The target was a TNase-like domain-containing protein from Pseudomonadota.

Target sequence: MATPLPQRAALAALALTALLFSPAQAASSQQRDPLSAQFGLCGRSVQADNCVIDGDTFRMAGEKVRIADIDTPETHGARCGAEGALGRQATMRLQALLNAGPFAVASYQRDRDRYGRLLRLVTRQGQSIGALLVAEGLARPWSGARQPWCRS

Starting minibinder sequence: QLSVEEAARKFLAELRKRLPARLRRNEDRMFELARDLARDALELGAESYRFPGEEPDDLDRDEPDGDDDEEDRENAEFIDEGRRYAREEFGAAQ

Structure prediction before any mutation:
């Protein structure tokens, strides 16, 4: 009994990643990772098509992608120094993970949030990149609401 | 019965009338947002629409960290108005 979530406009967006078509599709893997790009860090005045904004959000081919299964500490809006520091670590780690090799995205519930961000799970060889950040202490599983990162 | 494509054109045309000119800076973006809104309206039905804050798992309440706050606010303005239009045109009273 599949939930009839909105059909995958995101899948069409993934088709735009034909630029990531790998002829070596050593197709032995059941987990095709068709997306590959070089990701920098986004800046306030940077309009790069491929860049990391923070530990749970990045731009890919000009589209903001929210890694929907996690929450990471804020950087710009950090409420304490510890949150900002951890948020910058999460940002750098996401950049490194995305640059480490090809990956895939999958839809998560509705296609976009209110801010137009694509809601996606991001995986490599079937493993959630978000879950890797959680295991490293740089993210938490998304719980339905933002949880505080600062101790009073 | 409207197809997704026909509905998307109606959404885009109506939103262009309702929204300020500054939101027309990226026509491809406008069309993509309109198509996504229309698909949701047809596939989920207008009574299944939930505005931000009405959903139990509310990623809409996770506001973006602000590296381009103006774009995010403009997208929200577009999407909020599109969801409002969808209730008017595809709601149970339609």
């Amino acid at each position: 009994m599949a939930t009839p979530l909105p059909q995958r406009a995101a899948l069409a967006a993934l088709a735009l990643t034909a630029l990531l078509f790998s002829p070596a599709q050593a197709a032995s893997s059941q987990q095709r990772d068709p997306l590959s790009a070089q990701f920098g860090l986004c800046g306030r005045s940077v309009q790069a098509d491929n860049c990391v904004i923070d530990g749970d959000t990045f731009r890919m081919a000009g589209e903001k992608v929210r890694i929907a299964d996690i929450d990471t500490p804020e950087t710009h809006g950090a409420r304490c120094g510890a949150e900002g520091a951890l948020g910058r670590q999460a940002t750098m780690r996401l950049q490194a993970l995305l640059n480490a090799g090809p990956f895939a995205v999958a839809s998560y519930q509705r296609d976009r949030d209110r801010y137009g961000r694509l809601l996606r799970l991001v995986t490599r060889q079937g493993q959630s990149i978000g879950a890797l950040l959680v295991a490293e202490g740089l993210a938490r599983p998304w719980s339905g609401a933002r949880q505080p990162w600062c101790r009073s | 019965q409207l197809s997704v494509e026909e509905a998307a054109r109606k959404f885009l045309a109506e939103l262009r009338k309702r929204l300020p000119a500054r939101l027309r800076r990226n026509e491809d973006r406008m069309f993509e947002l309109a198509r996504d809104l229309a698909r949701d309206a047809l596939e989920l039905g207008a009574e299944s629409y939930r505005f931000p804050g009405e959903e139990p798992d509310d990623l809409d309440r996770d506001e973006p960290d602000g590296d381009d706050d103006e774009e995010d606010r403009e997208n929200a303005e577009f999407i909020d108005e599109g969801r409002r239009y969808a209730r008017e045109e595809f709601g149970a009273a339609q």

All structures and effects on binding described here came from computation rather than measurement.

## Mutant 1: positions 32 and 57

Tryptophan in place of the binder's Glu32, with tyrosine in place of Asp57, was predicted to be harmless but no help. Trp32 removed a negative charge near the target's Glu63 but only grazed its Arg112. Tyr57 lay against the target's Arg110, which the aspartate had scarcely reached. The starting design remained the parent, the best design so far and the basis for the next mutant.

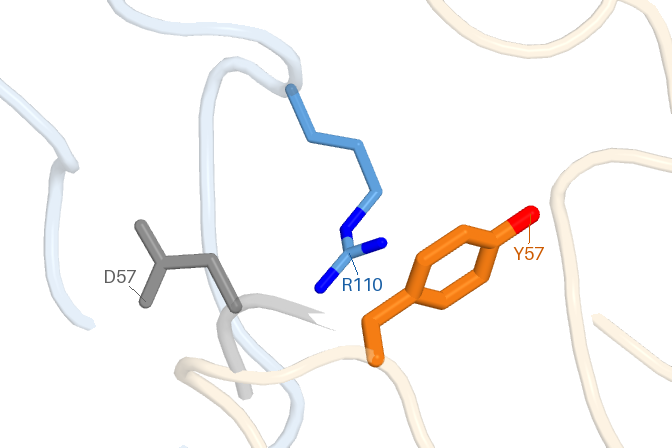
Tyrosine in place of Asp57 beside the target's Arg110, with the old side chain gray, the new one orange and the target blue. Dashes in these pictures mark polar contacts in a single prediction; the text counts only contacts that most of the models share.

## Mutant 2: position 58

With proline in place of Asp58, the modelled interaction got stronger. The aspartate had only brushed the target's Trp142 and Gly144, whereas proline rested against Gly144. The binder's neighbouring Leu59 left Trp142 and gained contact with Arg110. Proline restricts the backbone, so it may have steadied this loop in a useful shape. This mutant became the parent.

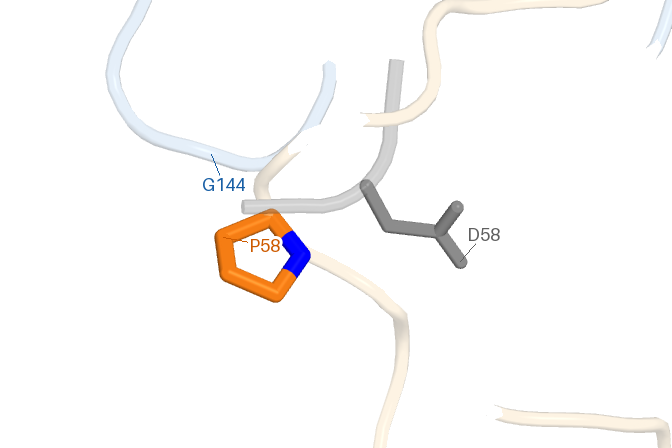
Proline in place of Asp58, with the target's Gly144.

## Mutant 3: positions 61 and 83

Lysine in place of Arg61 and alanine in place of Arg83 were together predicted to diminish binding. Lys61 still touched the target's Trp142 but lost the arginine's packing against Arg66, while Ala83 made no lasting contact. Both arginines had sat near positive target residues, yet any relief from repulsion apparently failed to cover the losses. The parent was kept.

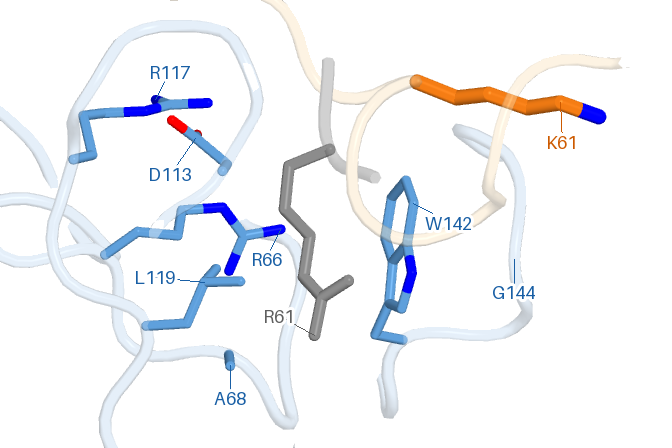
Lysine in place of Arg61, near the target's Arg66 and Trp142.

## Mutant 4: positions 57 and 59

A mutant with phenylalanine in place of Asp57 and valine in place of Leu59 was predicted to bind much more weakly. In this parent, Asp57 formed a salt bridge with the target's Arg110, which phenylalanine could touch but not pair with. The shorter Val59 met the target's Arg66 and Leu119 instead of Gln109 and Arg110. Both mutations plausibly loosened the hold on Arg110, and they were dropped.

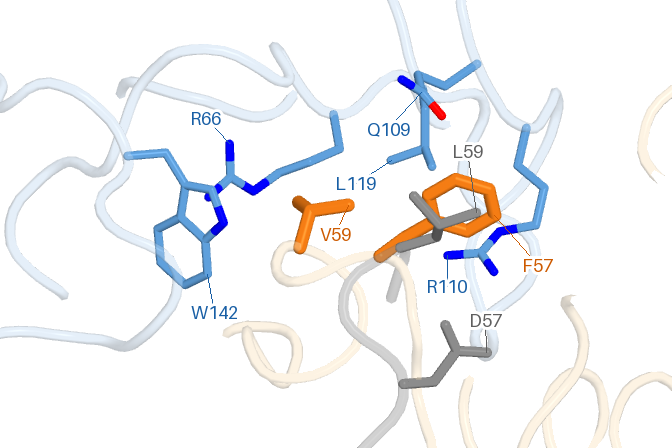
Phenylalanine in place of Asp57 and valine in place of Leu59, with the target's Arg66, Gln109, Arg110 and Leu119.

## Mutant 5: positions 58 and 72

The modelled interaction got weaker with aspartate in place of Pro58 and alanine in place of Asp72. Asp58 gave up contact with the target's Gly144 and bridged to Arg110, while the binder's Asp57 and Leu59 lost that arginine. Ala72 touched the target's Tyr115 but forfeited a salt bridge to Lys64. Undoing the proline probably contributed, given mutant 2. The parent stood.

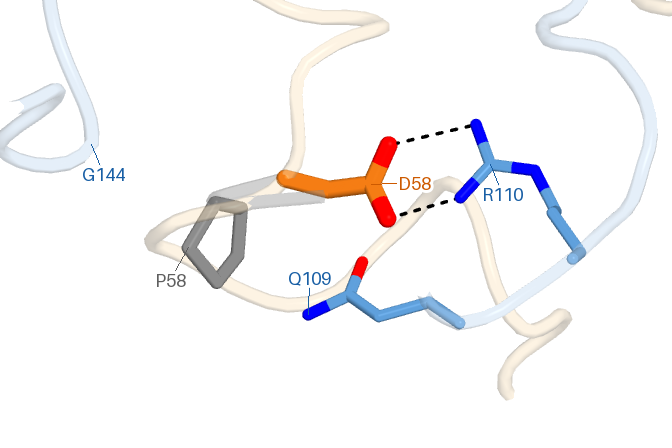
Aspartate in place of Pro58, with the target's Gln109, Arg110 and Gly144.

## Mutant 6: positions 61 and 80

Isoleucine in place of Arg61, combined with glutamine in place of Asp80, was predicted to be harmful. Ile61 preserved packing against the target's Arg66 and Trp142 and added Leu119. Neutral Gln80, however, lost both the packing and the salt bridge that aspartate had made with the target's Arg114. That seemed the likelier cause, though neither mutation was tested alone. Neither was retained.

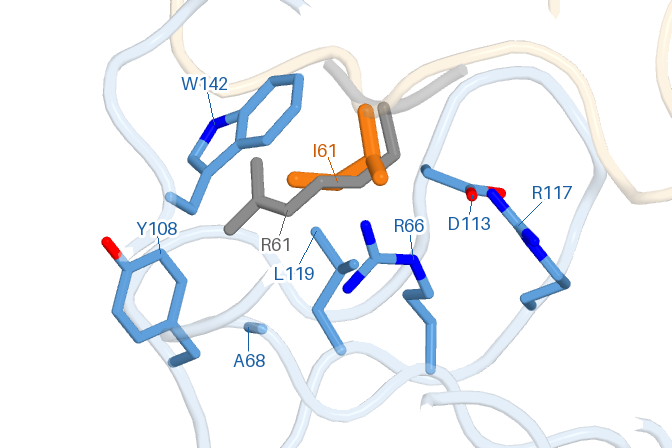
Isoleucine in place of Arg61, among the target's Arg66, Leu119 and Trp142.

## Mutant 7: positions 60 and 65

Asparagine in place of Asp60 and lysine in place of Asp65 gave a mutant predicted to bind more weakly. Asp60 had formed a salt bridge with the target's Arg110 and a hydrogen bond to its Arg114 backbone; asparagine, similar in shape but uncharged, merely skimmed Arg110. Lys65 lost a hydrogen bond to the backbone of the target's His76 and brought positive charge near Arg79. The parent was unchanged.

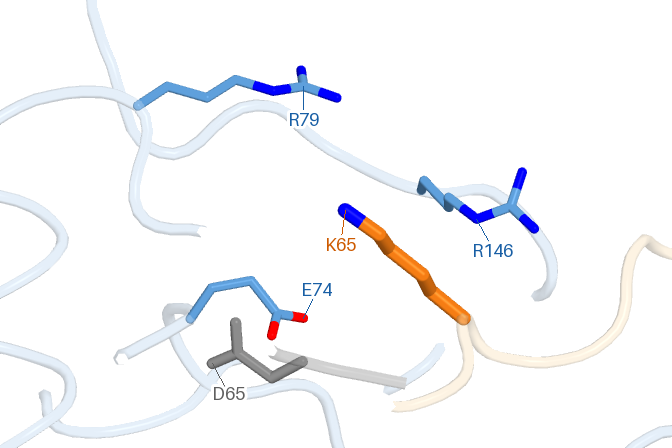
Lysine in place of Asp65, with the target's Glu74, Arg79 and Arg146.

## Mutant 8: position 47

Arginine in place of Glu47 was predicted to diminish binding. Neither residue made steady contact from this binder loop, so the contacts offered no explanation. The charge reversal might have acted at a distance on this arginine-rich site. Glu47 was kept.

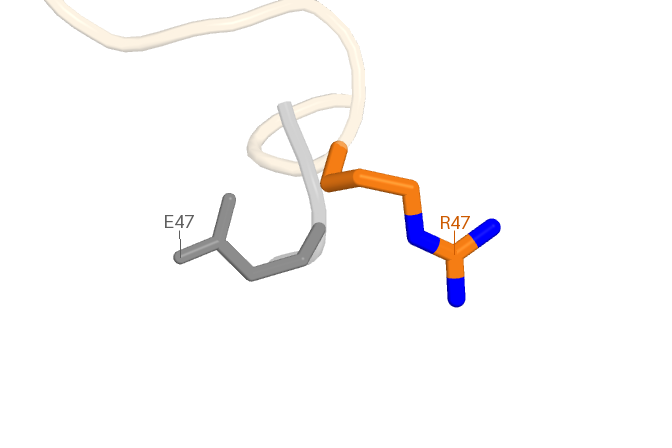
Arginine in place of Glu47, with no target residue near enough to draw.

## Mutant 9: positions 40 and 58

Arginine in place of Asp40, alongside aspartate in place of Pro58, was predicted to be very harmful, and no reliable binding arrangement emerged. The binder's Asp40 had rested on the target's Arg110 and hydrogen-bonded to the Asp111 backbone. A long, positive side chain there could have repelled Arg110, compounding the loss of Pro58 against Gly144. The mutant was discarded.

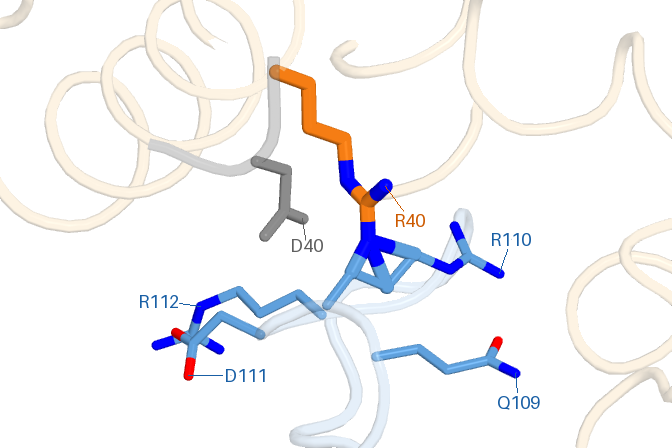
Arginine in place of Asp40, with the target's Gln109, Arg110, Asp111 and Arg112.

## Mutant 10: positions 60 and 66

With glutamine in place of Asp60 and glutamate in place of Gly66, the modelled interaction got far weaker. Gln60 abandoned the target's Arg110 and Arg114 for Ala145 and Arg146, suggesting a displaced loop. Glu66 touched the target's His76, where glycine had made no steady contact, but may have cost the loop flexibility. As in mutant 7, the charge at position 60 was lost, again alongside another mutation. The parent stayed.

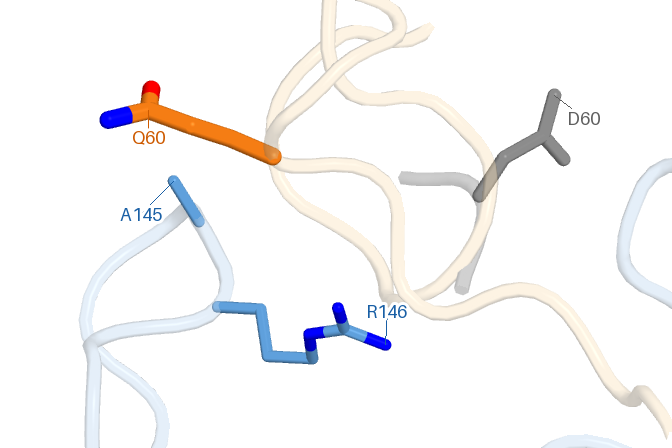
Glutamine in place of Asp60, with the target's Ala145 and Arg146.

## Mutant 11: positions 44 and 59

Glutamine in place of Leu44 and proline in place of Leu59 were predicted to diminish binding sharply, leaving the binder's placement uncertain. Both leucines had lain against the target's Arg110, and Leu59 against Gln109 too. Arginine has a hydrocarbon stem that leucine can cover, a role perhaps poorly filled by polar glutamine or compact proline. Both leucines were retained.

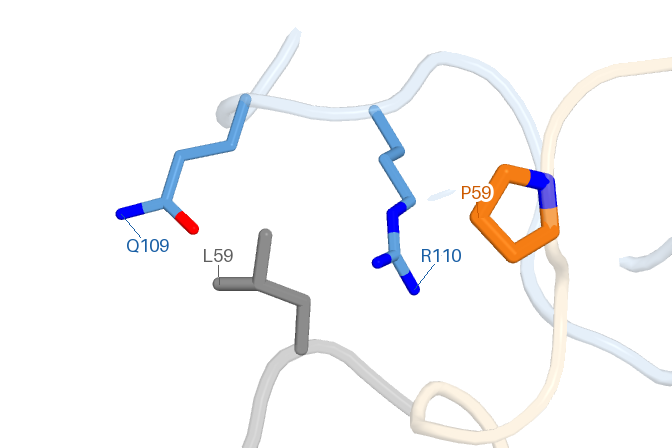
Proline in place of Leu59, laid onto the parent's pose beside the target's Gln109 and Arg110.

## Mutant 12: position 65

Glutamine in place of Asp65 was predicted to leave binding about the same. It removed a negative charge near the target's Asp54 and Glu74, kept the hydrogen bond to the His76 backbone, and added bonds to Glu74 and Thr75. The charge thus seemed dispensable, although the extra bonds brought no clear gain. The parent kept Asp65.

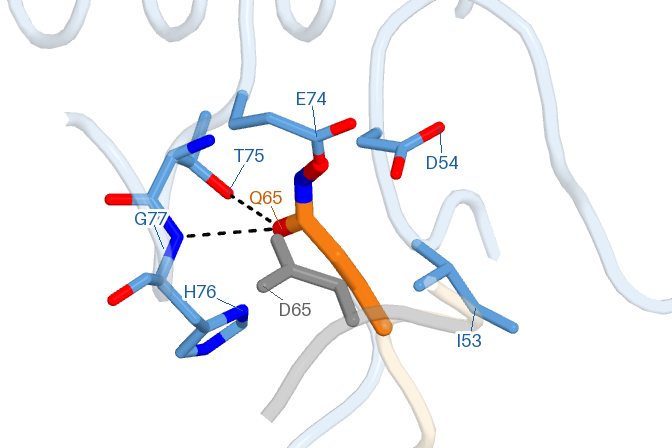
Glutamine in place of Asp65, near the target's Glu74, Thr75 and His76.

## Mutant 13: positions 33 and 63

Phenylalanine in place of Leu33, with proline in place of the binder's Glu63, was predicted to boost binding. Phe33 maintained the leucine's contact with the target's Arg112 and also reached Gly116; a flat aromatic ring suits both an arginine's face and a glycine's exposed backbone. Pro63 lay against the target's Tyr115, as glutamate had, and may have stiffened the loop. Their separate contributions were unknown, and both passed into the new parent.

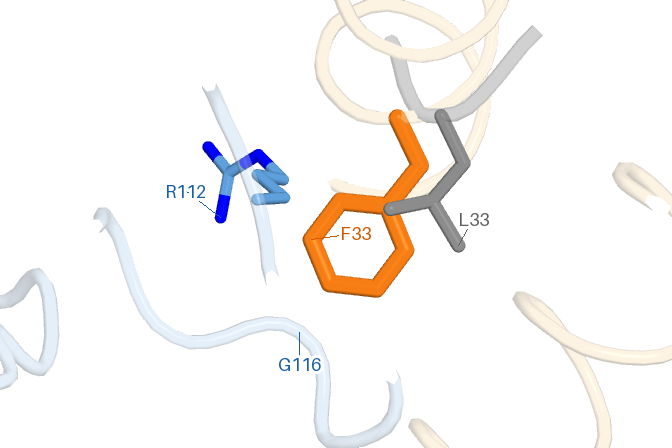
Phenylalanine in place of Leu33, with the target's Arg112 and Gly116.

## Mutant 14: positions 49 and 67

A mutant carrying phenylalanine in place of Tyr49 and glutamate in place of Asp67 was predicted to bind far more weakly, with no dependable pose. Tyr49 had packed against the target's Arg110, while Asp67 had touched His76 and formed a salt bridge with Arg44. The contacts did not reveal why losing a hydroxyl and lengthening an acid should cost so much. The parent was kept.

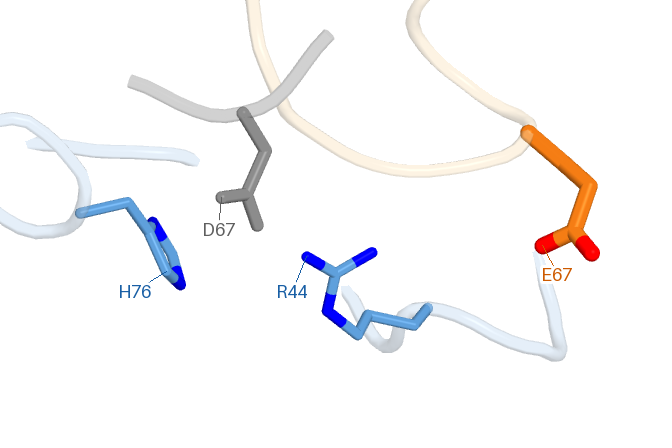
Glutamate in place of Asp67, laid onto the parent's pose beside the target's Arg44 and His76.

## Mutant 15: positions 32 and 36

Alanine in place of Glu32 and serine in place of Asp36 were together predicted to be helpful. The binder's Glu32 had sat near the target's Glu63, which neutral alanine only grazed. Asp36 had bridged to the target's Arg112 but also pressed against negative Asp111; serine hydrogen-bonded to both. Reduced repulsion was a plausible explanation, although removing Glu32 had brought no gain in mutant 1. Both mutations were carried forward.

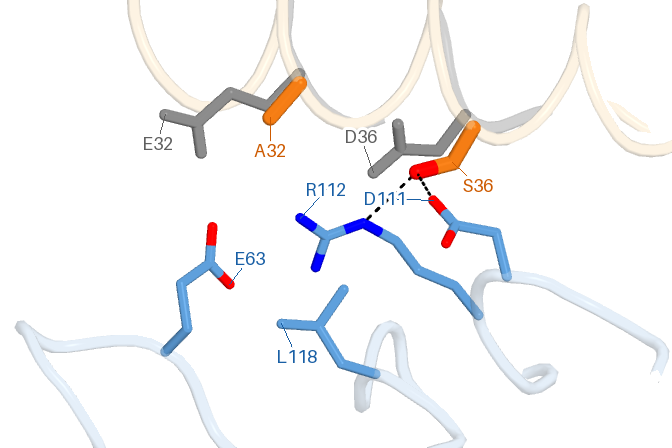
Alanine in place of Glu32 and serine in place of Asp36, with the target's Glu63, Asp111 and Arg112.

## The final design and the target's preferences

Mutant 15 was the best design overall. Carrying Ala32, Phe33, Ser36, Pro58 and Pro63, it had a confidently modelled interface and was predicted to bind much more tightly than the start.

Final sequence: QLSVEEAARKFLAELRKRLPARLRRNEDRMFAFARSLARDALELGAESYRFPGEEPDPLDRDPPDGDDDEEDRENAEFIDEGRRYAREEFGAAQ

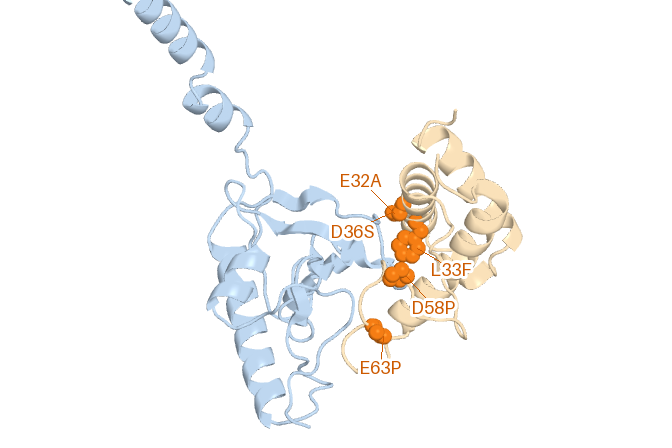
The final complex, with the target pale blue, the binder pale orange and side chains differing from the start as orange spheres.

The predictions favored a binder that gripped the target's loop from Arg110 to Tyr115. The binder's Asp57 and Asp60 paired with Arg110, while Asp40, Leu44, Tyr49 and Leu59 packed against it. Further acids, Asp62, Glu71, Asp72 and Asp80, paired with the target's Arg146, Arg59, Lys64 and Arg114, respectively.

Where the target mixed charges, at Asp111 and Arg112, the predictions favored a small neutral hydrogen-bonding residue at binder position 36, together with alanine at 32. They also favored an aromatic ring at 33 combined with proline at 63. Proline at 58 was the only mutation predicted to help on its own, perhaps through loop shape, since its Gly144 contact did not persist in the final model. Position 65 accepted either aspartate or glutamine against the target's backbone.

The changes to avoid, mostly inferred from paired mutations, were neutralizing the acids that met target arginines or lysine, replacing the leucines around Arg110, and adding positive charge at binder positions 40, 47 or 65. Even conservative replacements at 49 and 67, made together, were strongly disfavored in the predictions.